The target is a protein annotated as a holin from Paniceae, or possibly one domain of it. Its binding site is a long helical stretch that mixes hydrophobic side chains with charged and polar ones.

Target sequence: MEQKGHGDEDKEDIYQRLSRKVDMISDGIDEQSRLLKQLKAQIIENKKNAGVIDLTPWVVSISGSFLLFALYNYVQH

The starting design is a 71-residue minibinder that lays two helices along this stretch: NNPPEAGLSEAAVLEIKEETANILLDMPDYLNMKINEVRMYIKSGDYDEAEELADEVESMLEGVKEGRAAL

Folding the sequences together gives this model.
């Protein structure tokens, strides 16, 4: 039942709203960092299980990065 | 001319995915730095700037989510 700033002092309300929004965004950043690290670790493990690809990584990395970049640029309308 | 055949092996796909993940992994540190700027604006009472920058960070975070989901 505690009313913050009886008299509707809106500066404290804005401060609290922005602080909550920022905390939610910060939690989201941390979660995506964790998920990305997990995903990369799984990719590396899958590469080791494939076992035979040492000869192609240089060519594939250049080609793959180019393709993804070109696709994203094309889709932008 | 003729599109490349589907000559991408499973190993080649994994290399592309790893490279893409590396690119996305550069974003969290950058976004955290921007969030610290938002916190500074809040402490300074610059609420319009704080909200504008927070919205920008949120938009970039959604892009990171979409890029990860594509992997």
């Amino acid at each position: 039942m505690e009313q913050k700033g009886h008299g509707d002092e809106d500066k404290e309300d804005i401060y609290q709203r922005l602080s909550r929004k920022v905390d939610m965004i910060s939690d989201g950043i941390d979660e995506q960092s964790r998920l990305l690290k997990q995903l990369k670790a799984q990719i590396i493990e899958n590469k080791k299980n494939a076992g035979v690809i040492d000869l192609t990584p240089w060519v594939v990395s250049i080609s793959g990065s180019f393709l993804l970049f070109a696709l994203y640029n094309y889709v932008q309308h | 001319n003729n599109p490349p055949e589907a000559g991408l092996s499973e190993a080649a796909v994994l290399e592309i995915k790893e490279e893409t993940a590396n690119i996305l992994l550069d974003m969290p540190d950058y976004l955290n730095m921007k969030i610290n700027e938002v916190r500074m604006y809040i402490k300074s009472g610059d609420y319009d700037e704080a909200e504008e920058l927070a919205d920008e960070v949120e938009s970039m975070l959604e892009g990171v989510k979409e890029g990860r989901a594509a992997l």

All structures and changes in binding described here are computational predictions, not experimental observations. Each candidate is made from the incumbent, the best design so far, and compared with it.

## Candidate 1

What does L31I/E51Y, one substitution in each binder helix, do?

It ranks far worse. In the incumbent, Leu31 rests on target Ile29, while Glu51 pairs with target Arg17 and touches Leu18. The candidate cannot be placed on the target with confidence, so its contacts are unknown, and neither substitution can be blamed alone.

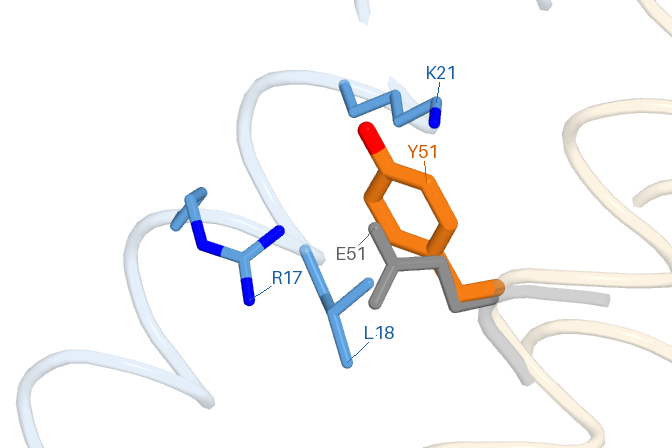
E51Y laid onto the earlier pose, with the old side chain gray, the new one orange, and target Arg17, Leu18 and Lys21 blue. In every panel, a dashed line is a polar contact in that particular model; some don't hold up in repeat predictions, and the text doesn't count them.

## Candidate 2

How does N22D/I42V, in the first helix, fare?

The pair is predicted to impair binding. Binder position 22 trades a hydrogen bond to target Lys40 for a salt bridge, and binder Ala11 picks up target Val52. The shorter Val42, however, keeps target Tyr15 and Leu18 while losing Val22. That lost hydrophobic packing may outweigh the gains, though the substitutions are not separated.

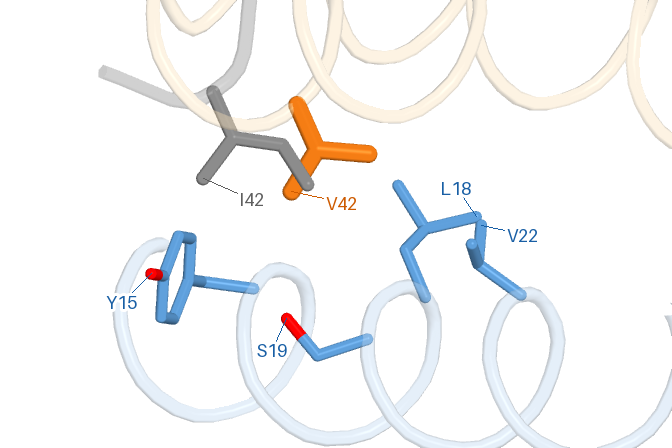
I42V beside target Tyr15, Leu18, Ser19 and Val22.

## Candidate 3

What happens when N22K/N32S replaces two first-helix asparagines?

The result is computed to be strongly unfavorable. Binder Lys22 loses the hydrogen bond to target Lys40, plausibly because like charges repel. Binder Asn32 only grazes target Ser26, Ile29 and Asp30, and serine grazes just Ile29. The pose shifts, adding some packing but breaking the salt bridge from binder Glu15 to target Lys47.

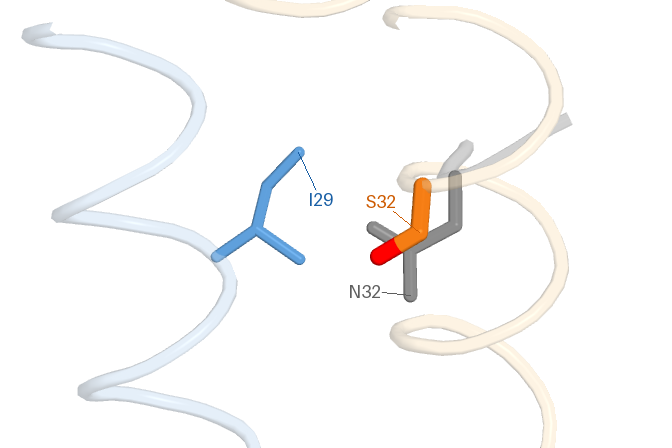
N32S near target Ile29, with the old binder laid onto the new pose.

## Candidate 4

Does P4S, in the binder's opening loop, matter?

It is predicted to be tolerated, ranking about the same. Neither proline nor serine holds a steady contact with the target, which probably explains the indifference. The incumbent stays.

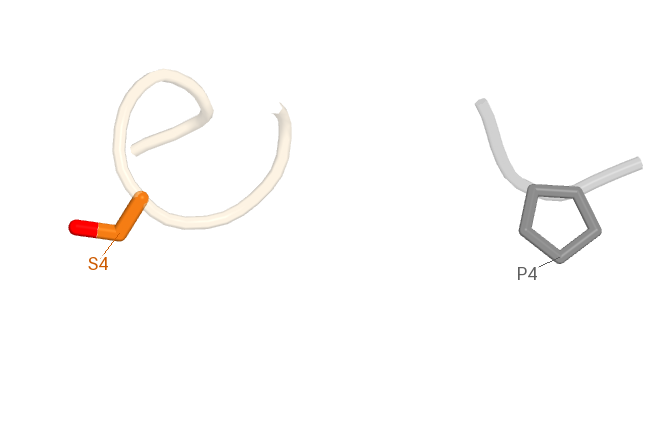
P4S, with no target residue close enough to draw.

## Candidate 5

Where does L61E/K65Y, in the second helix, rank?

It ranks far worse. Binder Leu61 lies against target Gly28, Ile29 and Gln32, and glutamate loses Gln32. Binder Tyr65 touches that glutamine, as the lysine does. A carboxylate pressed against glycine and isoleucine is a likely cost, but the tyrosine may contribute too.

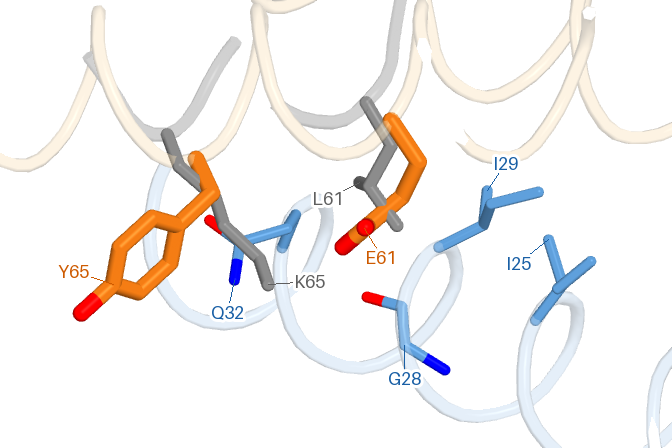
L61E/K65Y facing target Ile25, Gly28, Ile29 and Gln32.

## Candidate 6

What is the effect of E51I, in the second helix?

It is predicted to be very damaging. Isoleucine preserves the packing on target Leu18 but cannot form glutamate's salt bridge with Arg17. Binder Tyr47 also loses target Leu18, and a new bridge from binder Glu58 to target Lys21 does not compensate. Position 51 seems to need its charge, consistent with the earlier candidate containing E51Y.

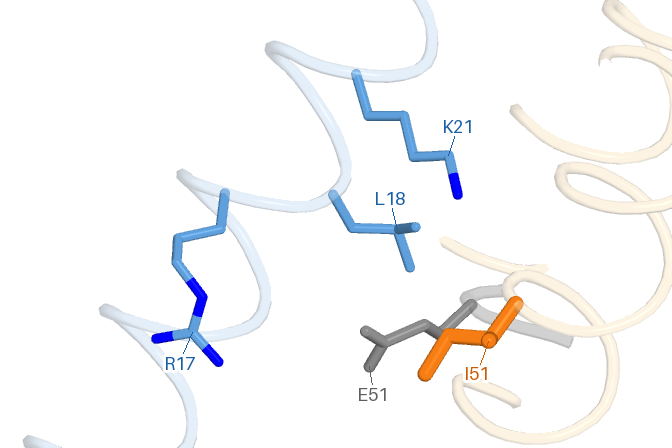
E51I beside target Arg17, Leu18 and Lys21.

## Candidate 7

How does R68K, which keeps a positive charge late in the second helix, compare?

It ranks far worse. Binder Arg68 hydrogen-bonds to target Gln32 and lies along Leu35 and Leu36. Lysine touches the same residues without the hydrogen bond, suggesting that the reach and geometry of arginine's guanidinium group matter beyond its charge.

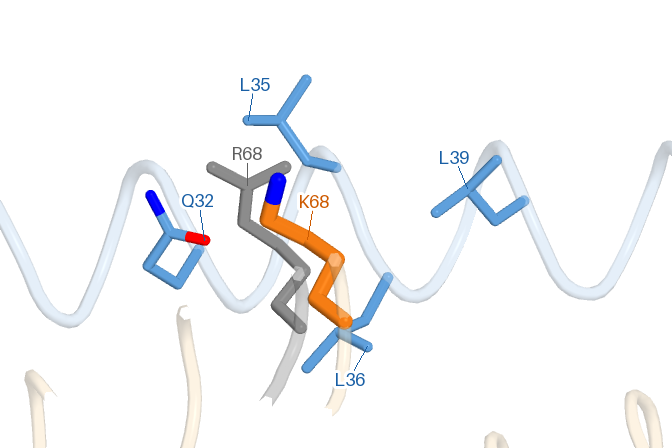
R68K with target Gln32, Leu35, Leu36 and Leu39.

## Candidate 8

What follows when E58L puts a hydrophobic residue midway along the second helix?

Binding is predicted to be severely impaired. Binder Glu58 rests against target Ile25, a seemingly suitable partner for leucine, yet the candidate has no reliable pose. The contacts therefore leave the loss unexplained.

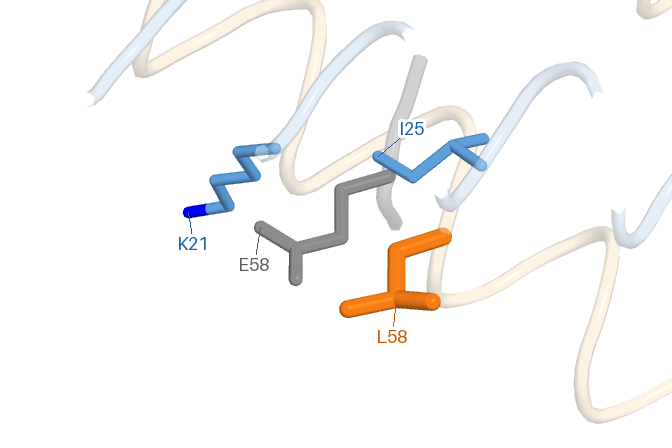
E58L near target Lys21 and Ile25.

## Candidate 9

What does N2P/E15D, in the opening loop and first helix, bring?

It ranks better and becomes the incumbent. Binder position 2 has no steady target contact before or after, and Asp15 keeps glutamate's salt bridge to target Lys47. Proline might restrain the loop, or the shorter acid might lose less freedom on pairing, but the contacts neither explain the gain nor assign it. Both substitutions carry forward.

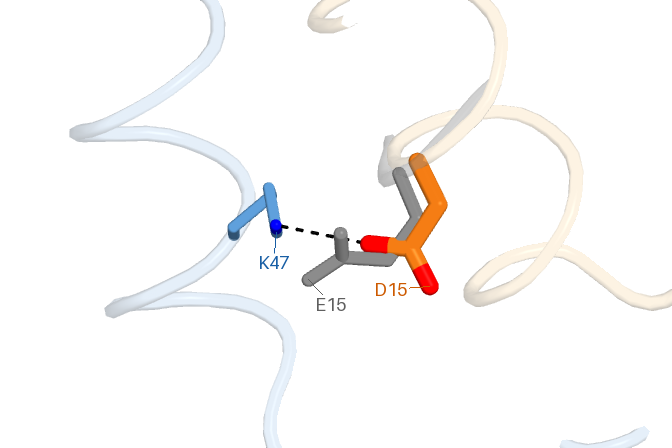
E15D beside target Lys47, with the old binder laid onto the new pose.

## Candidate 10

Does M27I, in the first helix, change the ranking?

It is computed to be roughly neutral. Although the pose shifts, neither side chain engages the target consistently, so there is probably little to gain or lose. Binder Met27 stays.

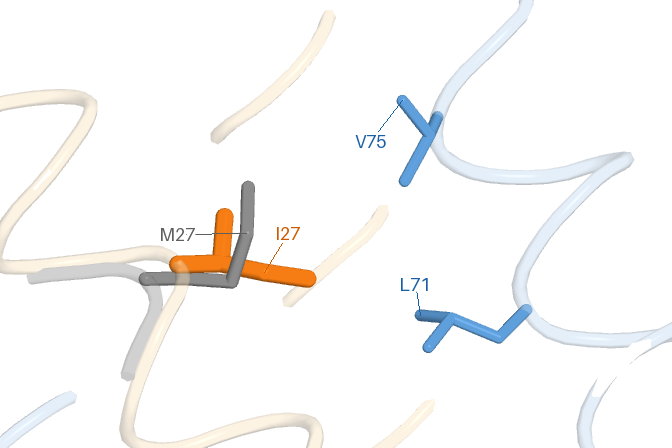
M27I with target Leu71 and Val75.

## Candidate 11

How do the hydrophobic exchanges L31I/I42F turn out?

They are computed to be highly unfavorable, and the binder adopts a different pose. Its position 31 moves from target Ile29 to Gln32. Position 42 leaves target Tyr15, Leu18 and Val22 for the distant Leu39, Gln42, Ile43 and Asn46. Phenylalanine may be too bulky for the original patch, but L31I appears in two poor candidates and could share the blame.

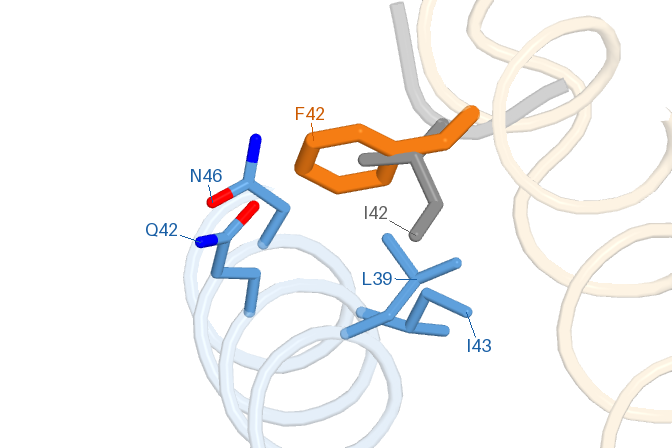
I42F in the new pose, beside target Leu39, Gln42, Ile43 and Asn46.

## Candidate 12

What about V13Y/K17V, early in the first helix?

This candidate ranks worse. Binder position 13 still touches target Val60, position 17 still touches target Ile43, and binder Glu18 gains Ile43 too. No lost contact accounts for the decline, although valine's weaker preference for helices might contribute.

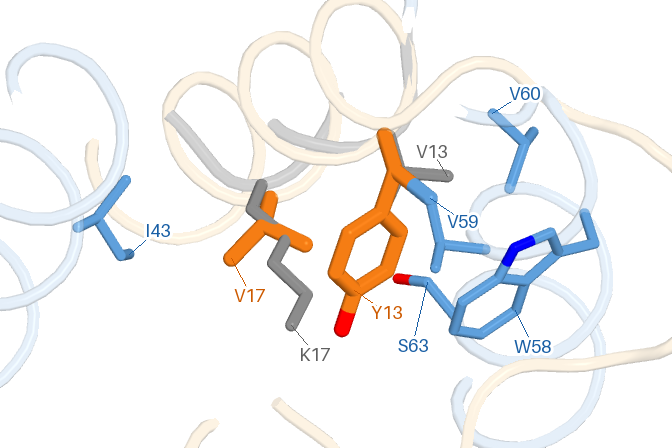
V13Y/K17V with target Ile43, Trp58, Val59, Val60 and Ser63.

## Candidate 13

How does R68K behave in the incumbent carrying N2P/E15D?

Again it is predicted to be very damaging. Lysine lies against target Leu35, Leu36 and now Leu39, but makes no hydrogen bond to Gln32. The same loss in both backgrounds strengthens the inference that this bond matters.

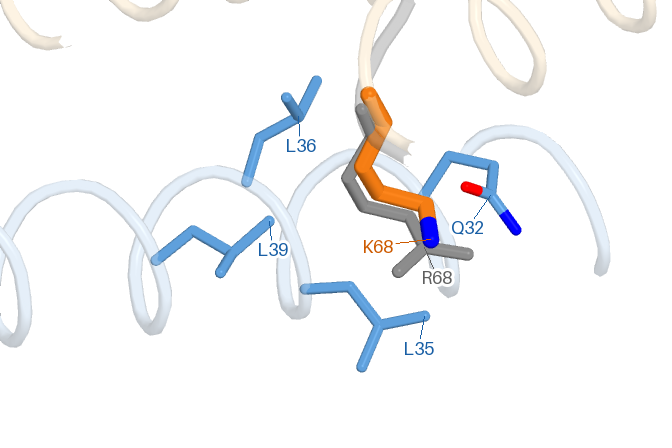
R68K in the new pose, beside target Gln32, Leu35, Leu36 and Leu39.

## Candidate 14

What does L61M, which keeps the position hydrophobic, do?

It is predicted to impair binding. The pose shifts, and methionine retains target Gly28 and Ile29 but lets go of Gln32. Branched leucine may fit the shallow surface at the glycine better than a flexible, unbranched chain does.

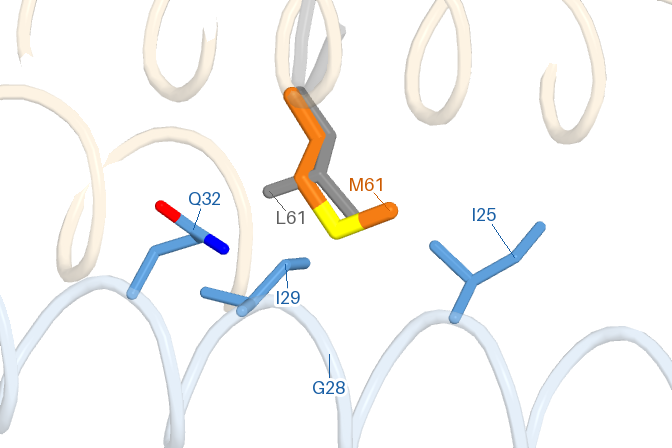
L61M facing target Ile25, Gly28, Ile29 and Gln32.

## Candidate 15

Where does the first-helix pair E18D/L25I land?

It ranks far worse, for reasons the contacts do not reveal. Binder Asp18 keeps the salt bridge to target Lys47 and adds packing there and on Ile43. Binder Ile25 meets target Leu36, Lys37 and Lys40, as leucine does. Both new residues favor helices less than those they replace, one possible cost.

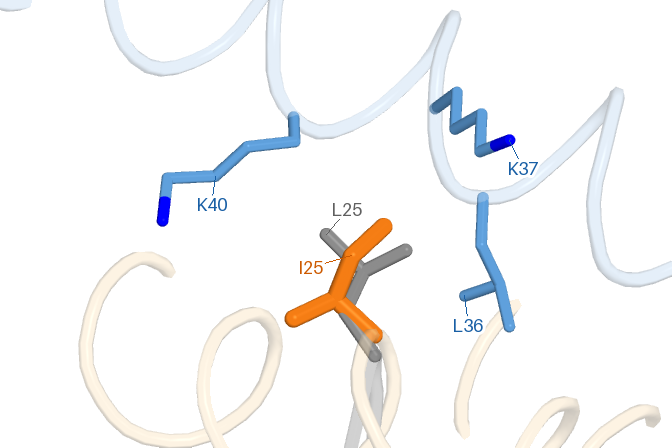
L25I beside target Leu36, Lys37 and Lys40.

## Candidate 16

How does an aromatic ring, introduced by L61Y, fare?

It is computed to be strongly unfavorable. Tyrosine keeps leucine's partners, target Gly28, Ile29 and Gln32, and adds Ile25. Elsewhere, binder Glu58 gains a bridge to target Lys21, while binder Ile42 loses target Val22. Alongside the glutamate and methionine results, this suggests that leucine's size and shape matter more than simply reaching Gln32.

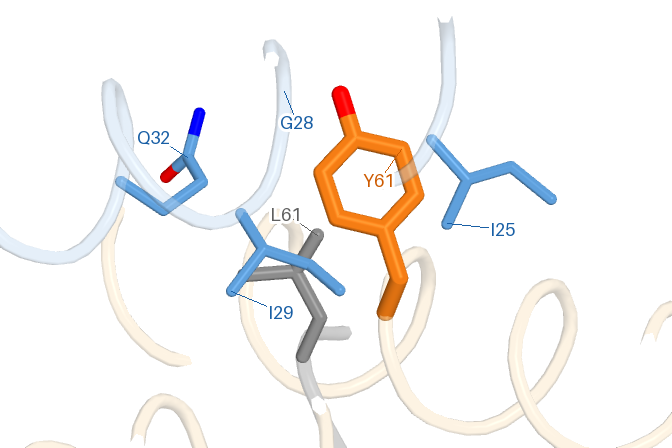
L61Y against target Ile25, Gly28, Ile29 and Gln32.

## Candidate 17

What comes of P28L, in the middle of the first helix?

It is predicted to improve binding and gives a new incumbent. Proline touches only target Ser33, whereas leucine also reaches Ile29 and Gln32. The pose shifts, and binder Leu25 loses target Lys40. Broader packing plausibly explains the gain, as might restoring the backbone hydrogen bond that proline cannot donate within a helix.

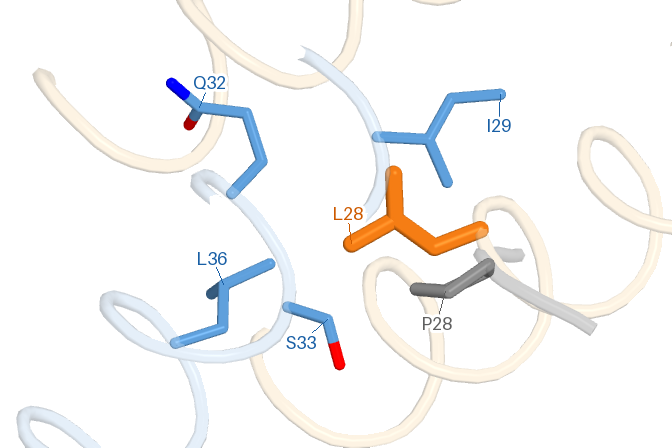
P28L with target Ile29, Gln32, Ser33 and Leu36.

## The resulting design

The best design overall carries N2P/E15D/P28L. It ranks far better than the starting design, and its interface is predicted with confidence.

Final sequence: NPPPEAGLSEAAVLDIKEETANILLDMLDYLNMKINEVRMYIKSGDYDEAEELADEVESMLEGVKEGRAAL

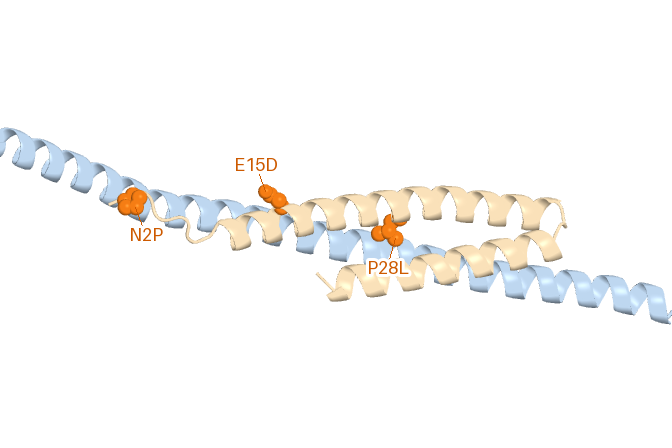
The final complex, with the target pale blue, the binder pale orange and the side chains of N2P/E15D/P28L as orange spheres.

## What this target wants

The predictions favor a long, closely fitted hydrophobic stripe. Binder Ile35, Val38, Ile42 and Tyr47 cover the target from Ile14 to Ile25. Binder Leu28, Leu31 and Leu61 gather around target Ile29, and binder Leu24 and Leu25 continue to target Leu36. Single substitutions support leucine at positions 28 and 61, whereas the evidence for Leu25, Leu31 and Ile42 comes only from pairs.

Along that stripe, they favor matched polar partners, most clearly binder Glu51 for target Arg17 and binder Arg68 for target Gln32. The final model also pairs binder Glu51 and Asp55 with target Lys21, binder Arg39 with target Asp23, binder Asn22 with target Lys40, and binder Asp15 and Glu18 with target Lys47.

In the binder, the predictions argue against hydrophobic replacements for Glu51 or Glu58, proline at position 28, and probably a positive charge facing target Lys40. They tolerate the substitutions at positions 4 and 27, which lack steady contacts. At the interface they favor exact shape and hydrogen bonding, so that even lysine for Arg68 or methionine for Leu61 is expected to weaken binding.